Engineer: The target is the manganese transport regulator from Bacillales: MPTPSMEDYLEKIYLSIQQKGYARSVDIASSLNVLPSSVTKMMQKLDEEGFGIYEKYRGFVLTDKGTAIAKKLVEKHEMLEDFLKMIGVQDKNIYEEVEKLEHYISKETSLCLSTLIDFFEENPSVRKQYLQFRNKKM

The starting design is a 69-residue minibinder: MTLEERLEELEEMRAVTYIAYENAQDMQAQAIADGDKEAKKIAQSIGDTLRNLLLFIDKQIEEVKKEMQ

The two are predicted to dock like this:
């Protein structure tokens, strides 16, 4: 099981490959605000744990195991952003709050939050009433 | 939908929200144990928001029950 730090790397590497077709250490380092040497060390660790591998022409890529984990992490991140938006958290705070939360959220909690998102998407008038209720309390 | 169906849906959402609220308290406790002040603050904010959602849902449930009388 990847550590929280390994999870951050897996997520960023996956997104870079999806967006650009490759994952360069300098881009990952910039994305995580760490040194390129730290990225190189983590890529070696990911390789050792079976999450990533160097390929001759593509550079560092994720294995099927690493990709499956990274997909789940990206889905959890996107779900948490959607939930915070749904309940009225300001856009400027969402990224930082998701980054701090995602490592603490269990599978059970993720399912609960996804259900609440679906409920409000299916019931937009109830969501509007909730937001009005929240604004009066706040 | 019928009043009975609306009540059932609201009670399901209350149960789901309550679980999320309890887990937010657990997240706050874990953040405190880790000494992570930012995670603690965020978990507390999430918990406060979920508590307000519970209050809203309870109000909606009471209104439906009044209409069923």
């Amino acid at each position: 099981m990847p550590t929280p730090s390994m999870e951050d790397y897996l997520e960023k590497i996956y997104l870079s490959i999806q967006q650009k077709g490759y994952a360069r250490s300098v881009d990952i380092a910039s994305s995580l605000n760490v040194l390129p040497s730290s990225v190189t060390k983590m890529m070696q660790k990911l390789d050792e744990e079976g999450f990533g591998i160097y390929e001759k022409y593509r550079g560092f890529v994720l294995t099927d195991k690493g990709t499956a984990i990274a997909k789940k992490l990206v889905e959890k991140h996107e779900m948490l952003e959607d939930f915070l938006k749904m309940i009225g958290v300001q856009d400027k705070n969402i990224y930082e709050e998701v980054e701090k939360l995602e490592h603490y959220i269990s599978k059970e909690t993720s399912l609960c939050l996804s259900t609440l998102i679906d409920f409000f998407e299916e019931n937009p008038s109830v969501r509007k009433q909730y937001l009005q209720f929240r604004n009066k309390k706040m | 939908m019928t009043l009975e169906e609306r009540l059932e849906e609201l009670e399901e959402m209350r149960a789901v929200t309550y679980i999320a609220y309890e887990n937010a308290q657990d997240m706050q406790a874990q953040a405190i144990a880790d000494g992570d002040k930012e995670a603690k603050k965020i978990a507390q904010s999430i918990g406060d928001t979920l508590r307000n959602l519970l209050l809203f849902i309870d109000k909606q449930i009471e209104e439906v029950k009044k209409e069923m009388q």

How does it sit?

Analyst: It has no reliable placement, so its contacts are unknown. All structures and outcomes here come from computation, not experiment. Each round makes one swap in the incumbent, the best design so far.

Engineer: Might alanine in place of Leu53, on the binder's second helix, be expected to weaken binding?

Analyst: Yes, poorer binding is expected, and the start stays. Losing nonpolar bulk may hurt, but neither design settles well enough to tell.

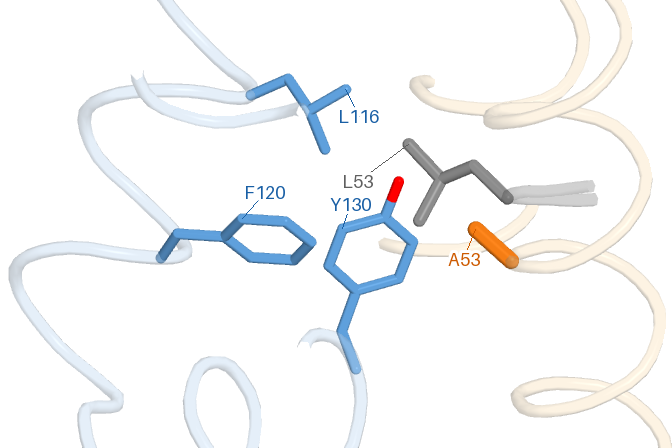
Alanine (orange) in place of Leu53 (gray), with target Leu116, Phe120 and Tyr130 (blue). Dashes in these pictures mark polar contacts in a single prediction; the text goes by what most predictions agree on, which may be fewer bonds.

Engineer: Does binding get worse or better with arginine in place of Ile46, on that same helix?

Analyst: Worse, the prediction says. Placement remains uncertain, though a charge may be unwelcome here.

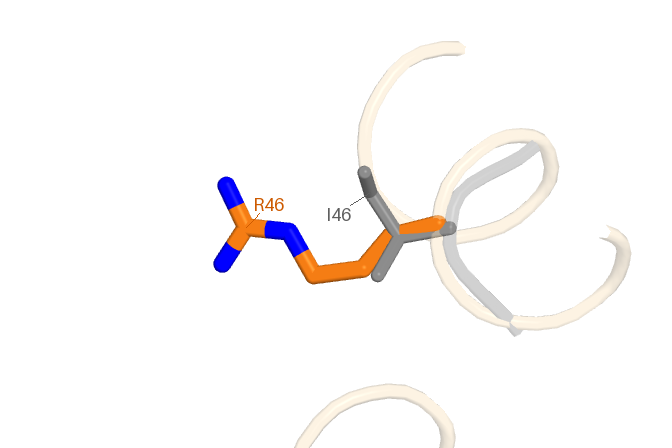
Arginine in place of Ile46, the old binder overlaid on the new pose, with no target residue close enough to draw.

Engineer: Is leucine in place of Val16, on the first helix, an improvement or a regression?

Analyst: A predicted regression. Leucine is larger, but no dependable contacts explain the result.

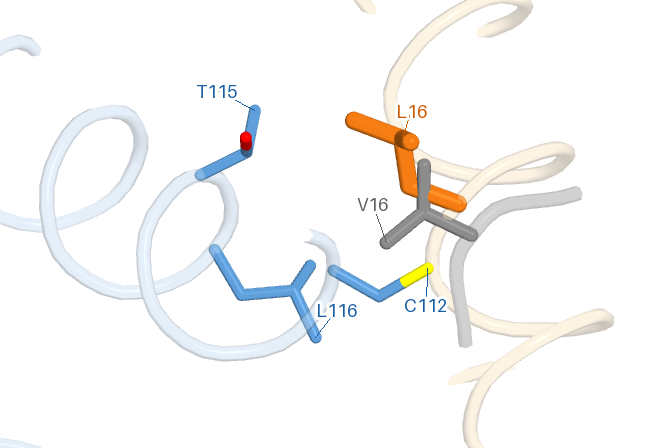
Leucine in place of Val16, with target Cys112, Thr115 and Leu116.

Engineer: My colleague thinks aspartate in place of Phe56, on the second helix, binds more poorly. Is that so?

Analyst: The prediction agrees. The binder still finds no definite seat; trading a ring for a small acid may remove useful packing surface.

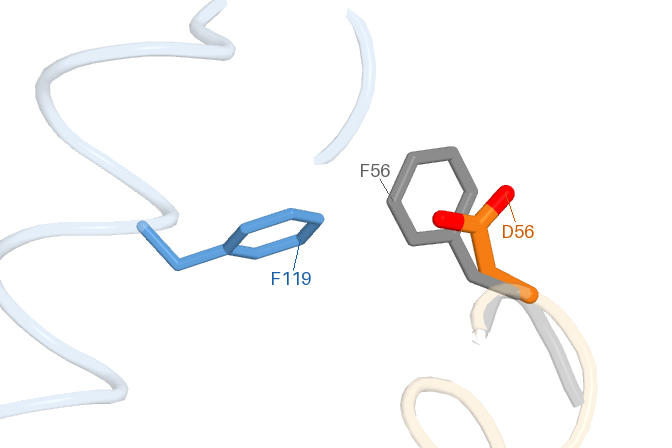
Aspartate in place of Phe56, the old binder overlaid on the new pose, with target Phe119.

Engineer: Does glutamine in place of Ile42, also on the second helix, weaken or strengthen the grip?

Analyst: It weakens the modelled grip, so the start remains the incumbent. Added polarity may be the cost, although the pose is unresolved.

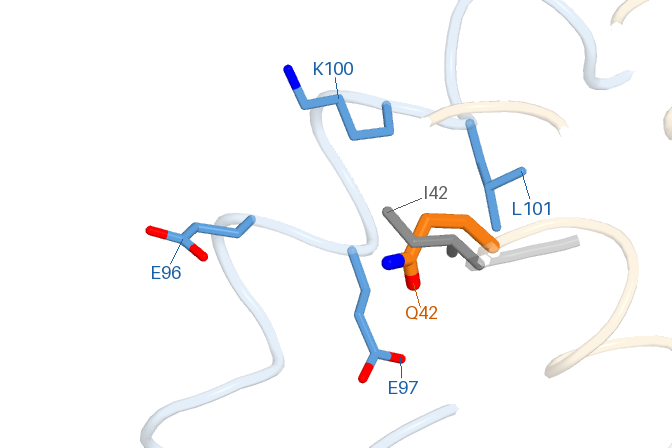
Glutamine in place of Ile42, with target Glu96, Glu97, Lys100 and Leu101.

Engineer: Might asparagine in place of Thr49, further along that helix, bind more poorly?

Analyst: No, it is expected to bind better, and becomes the incumbent. A definite pose appears, with Asn49 against target Ile87, hydrogen bonding to target Arg134 and making a backbone hydrogen bond with target Tyr130. These bonds plausibly hold the helix in position.

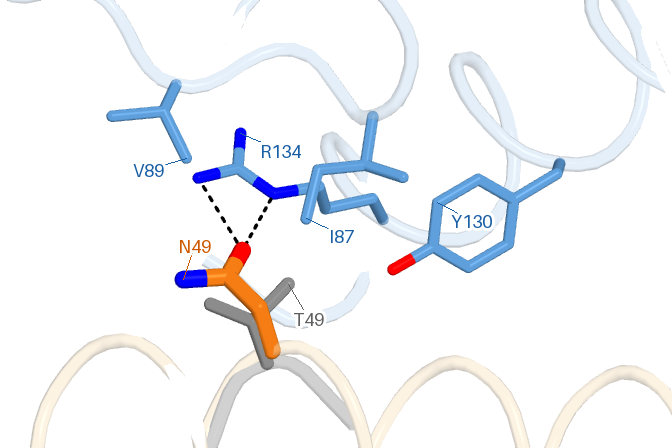
Asparagine in place of Thr49, with target Ile87, Val89, Tyr130 and Arg134.

Engineer: Met13, on the first helix, rests against target Leu116 and Phe119. Is binding worse or better with glutamine in its place?

Analyst: Far worse, by prediction, and the pose becomes uncertain again. Glutamine is similar in length, so its polar tip probably suits that greasy patch badly.

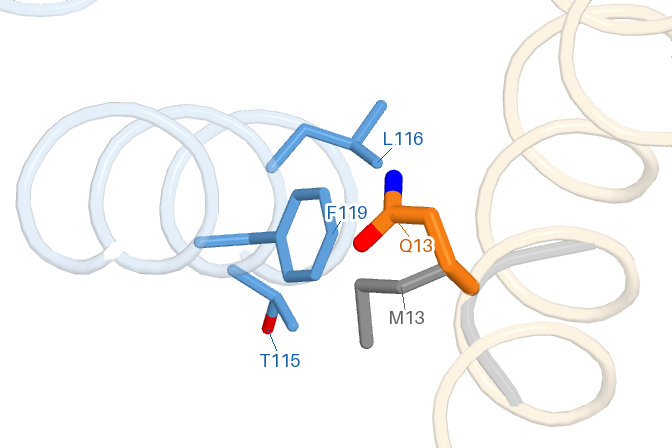
Glutamine in place of Met13, overlaid on the earlier pose, with target Thr115, Leu116 and Phe119.

Engineer: Ala39, on the second helix, meets target Tyr104. Is leucine in its place an improvement or a regression?

Analyst: A large predicted improvement, carried forward. Leu39 reaches target Lys100 as well as Tyr104, probably filling space alanine leaves empty. Elsewhere, binder Leu53 gains packing with target Leu116, and binder Gln60 a hydrogen bond to target Gln129. Binder Gln30 and Asp34 let go of target Tyr104, and binder Asn49 loses its backbone bond.

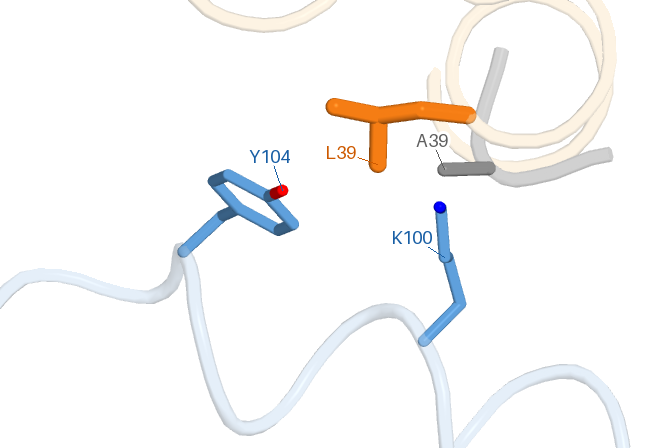
Leucine in place of Ala39, with target Lys100 and Tyr104.

Engineer: Binder Phe56 now nestles among target Val126, Gln129, Tyr130 and Phe133. Does lysine in its place bind more poorly, as my colleague thinks?

Analyst: Yes, far more poorly in the prediction, with no settled pose. A flexible, charged chain is probably a poor substitute for a ring among aromatic neighbours.

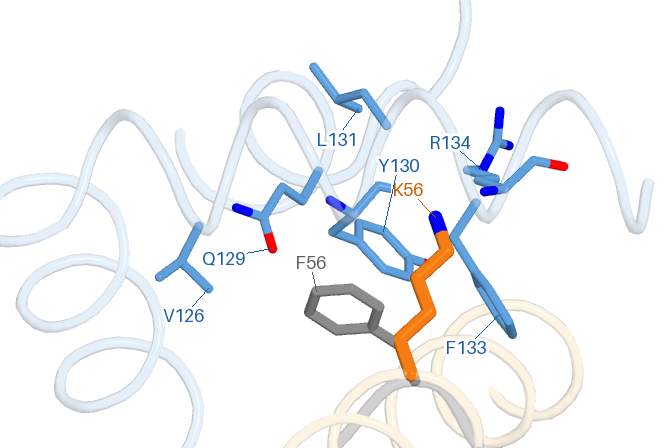
Lysine in place of Phe56, overlaid on the earlier pose, with target Val126, Gln129, Tyr130 and Phe133.

Engineer: Does isoleucine in place of Phe56, at that same patch, weaken or strengthen the grip?

Analyst: It greatly weakens the computed grip and unsettles the pose. With aspartate and lysine also losing, the site seems to need a broad ring, beyond mere greasiness.

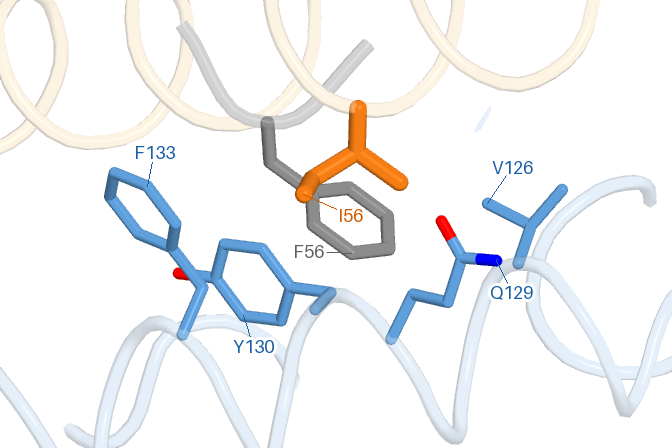
Isoleucine in place of Phe56, with target Val126, Gln129, Tyr130 and Phe133.

Engineer: Ala20, on the first helix, grazes target Thr109, Cys112 and Leu113. Might serine in its place bind more poorly?

Analyst: Yes, far poorer binding is expected, without a reliable placement. Burying a hydroxyl with no partner could be the cost.

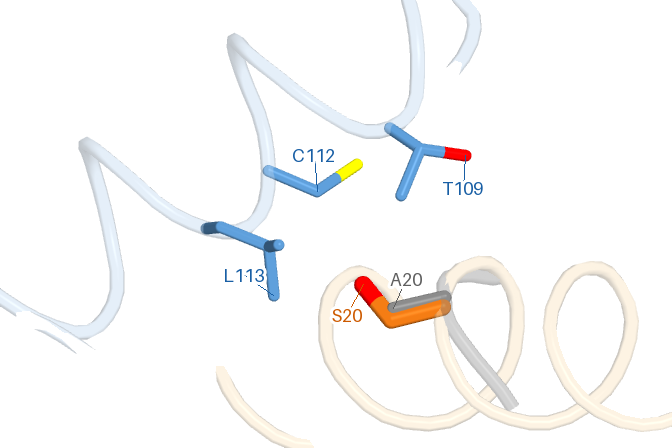
Serine in place of Ala20, with target Thr109, Cys112 and Leu113.

Engineer: Nearby, binder Thr17 just brushes target Leu116. Is binding worse or better with leucine in its place?

Analyst: Much worse, as modelled, and no clear pose survives. So light a contact explains little, though leucine may be too bulky.

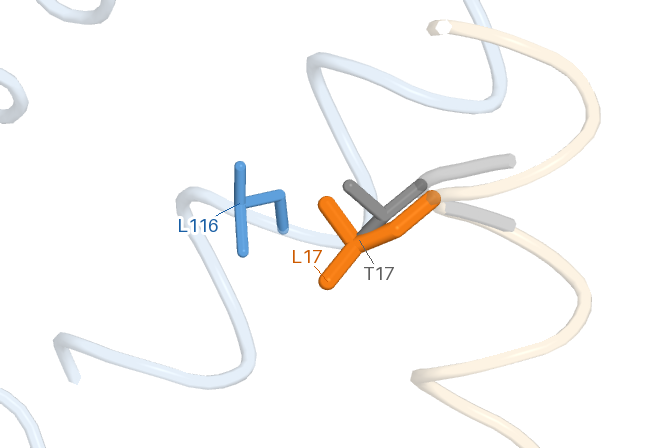
Leucine in place of Thr17, with target Leu116.

Engineer: Binder Ile46 leans on target Leu101. Is leucine in its place an improvement or a regression?

Analyst: A predicted improvement, and the new incumbent. Leu46 touches the same residue, so the contacts don't explain the gain. Leucine's greater preference for helices may contribute.

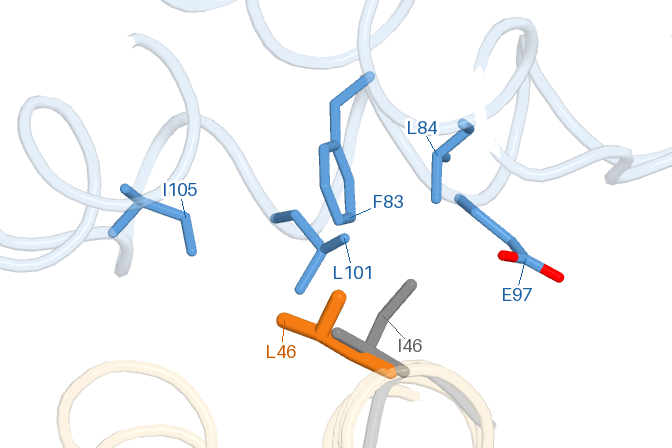
Leucine in place of Ile46, with target Phe83, Leu101 and Ile105.

Engineer: My colleague expects poorer binding with phenylalanine in place of Leu46, against target Leu101. Is that so?

Analyst: No, predicted binding is comparable, and leucine stays. The ring adds target Phe83 and Ile105. Binder Asn23 trades its hydrogen bond with target Glu108 for one to the backbone of target Ser106, and lies against target Thr109. Binder Val16 and Glu38 lose target Thr115 and Lys100, respectively, so gains and losses may cancel.

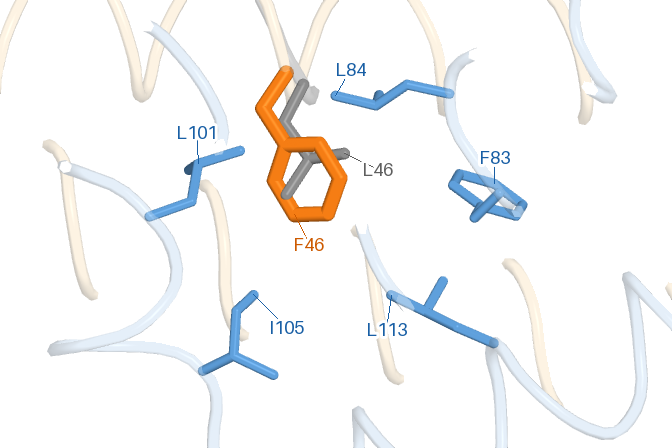
Phenylalanine in place of Leu46, with target Phe83, Leu101 and Ile105.

Engineer: Asn23, on the first helix, hydrogen bonds to target Glu108 and Thr109. Does alanine in its place weaken or strengthen the grip?

Analyst: Neither; the modelled grip is essentially unchanged, and asparagine stays. Alanine sits against target Thr109, while binder Glu38 loses target Lys100. The hydrogen bonds may be worth little more than bonds to water.

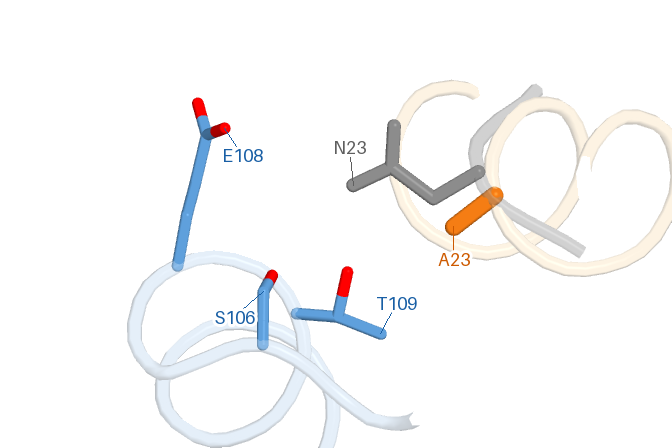
Alanine in place of Asn23, with target Ser106, Glu108 and Thr109.

Engineer: Gln60, on the second helix, hydrogen bonds to target Gln129. Might leucine in its place bind more poorly?

Analyst: No, similar binding is expected, so the incumbent holds. Leucine skims target Val126 and Gln129, and binder Glu9 no longer crowds the like charge of target Glu122, perhaps offsetting the lost bond.

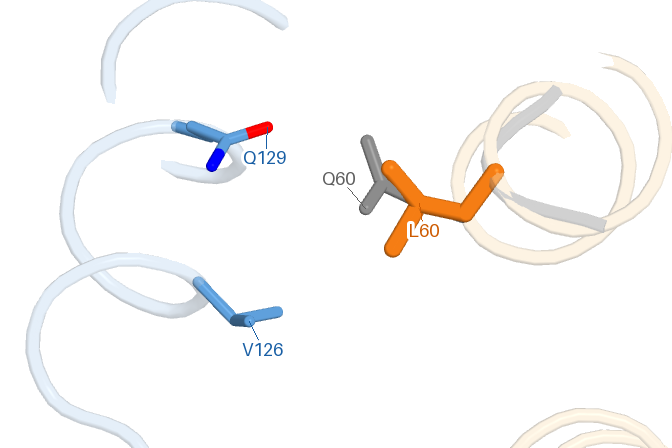
Leucine in place of Gln60, with target Val126 and Gln129.

Engineer: Leu10, on the first helix, hardly reaches target Phe119. Is alanine in its place an improvement or a regression?

Analyst: Neither; it is predicted on par and isn't kept. Alanine makes no lasting target contact, and the same two glutamates separate. The position seems peripheral.

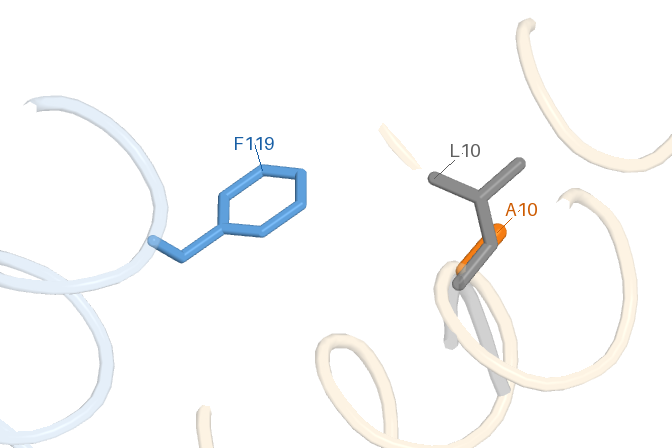
Alanine in place of Leu10, with target Phe119.

Engineer: Arg6, early in that helix, hydrogen bonds to target Asn123. Is binding worse or better with methionine in its place?

Analyst: Most likely neither, by prediction, and arginine stays. Methionine only brushes that residue, suggesting the bond adds little.

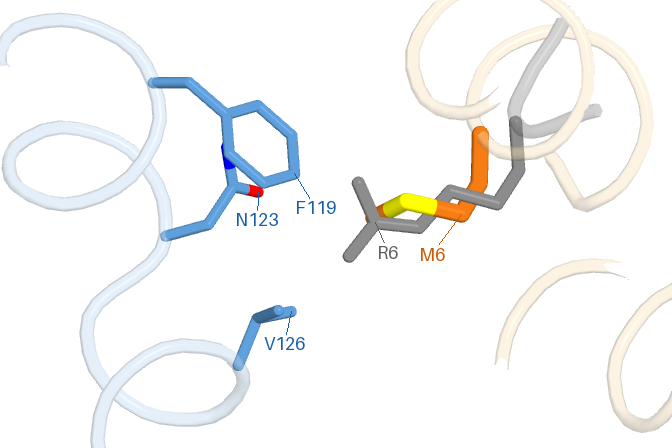
Methionine in place of Arg6, with target Phe119, Asn123 and Val126.

Engineer: Which design ranks best overall?

Analyst: The one carrying Leu39, Leu46 and Asn49, predicted to bind far better than the start, with a well-defined interface: MTLEERLEELEEMRAVTYIAYENAQDMQAQAIADGDKELKKIAQSLGDNLRNLLLFIDKQIEEVKKEMQ

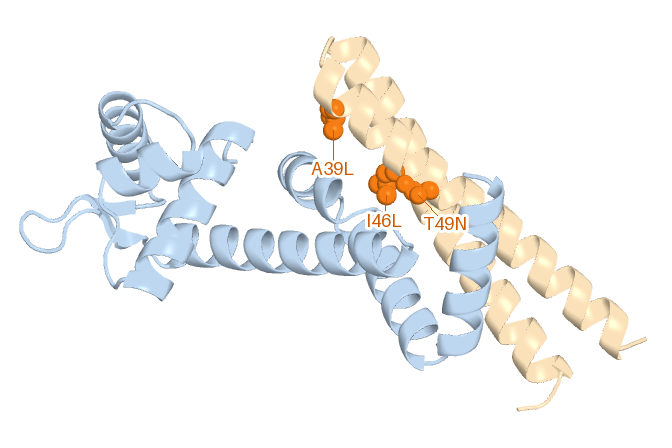
The final complex, with the target pale blue, the binder pale orange and the side chains changed from the start as orange spheres.

Engineer: What does this target want from a binder?

Analyst: The predictions favor two helices presenting a mostly nonpolar face. On the binder's second helix, they favor leucine at 39 against target Lys100 and Tyr104, leucine or phenylalanine at 46 against target Leu101, and phenylalanine at 56 beside target Tyr130 and Phe133. Asparagine at 49 supplies a polar link to target Arg134, while binder Ile42 and Leu53 are best left large and nonpolar.

On the first helix, they favor methionine at 13 against target Leu116 and Phe119, with compact residues at 16, 17 and 20. The hydrogen bonds from binder positions 6, 23 and 60 each appear dispensable, as does the bulk at 10.

They disfavor added polarity at binder positions 13, 20 and 42, arginine at 46, alanine at 53, leucine at 16 or 17, and giving up the ring at 56.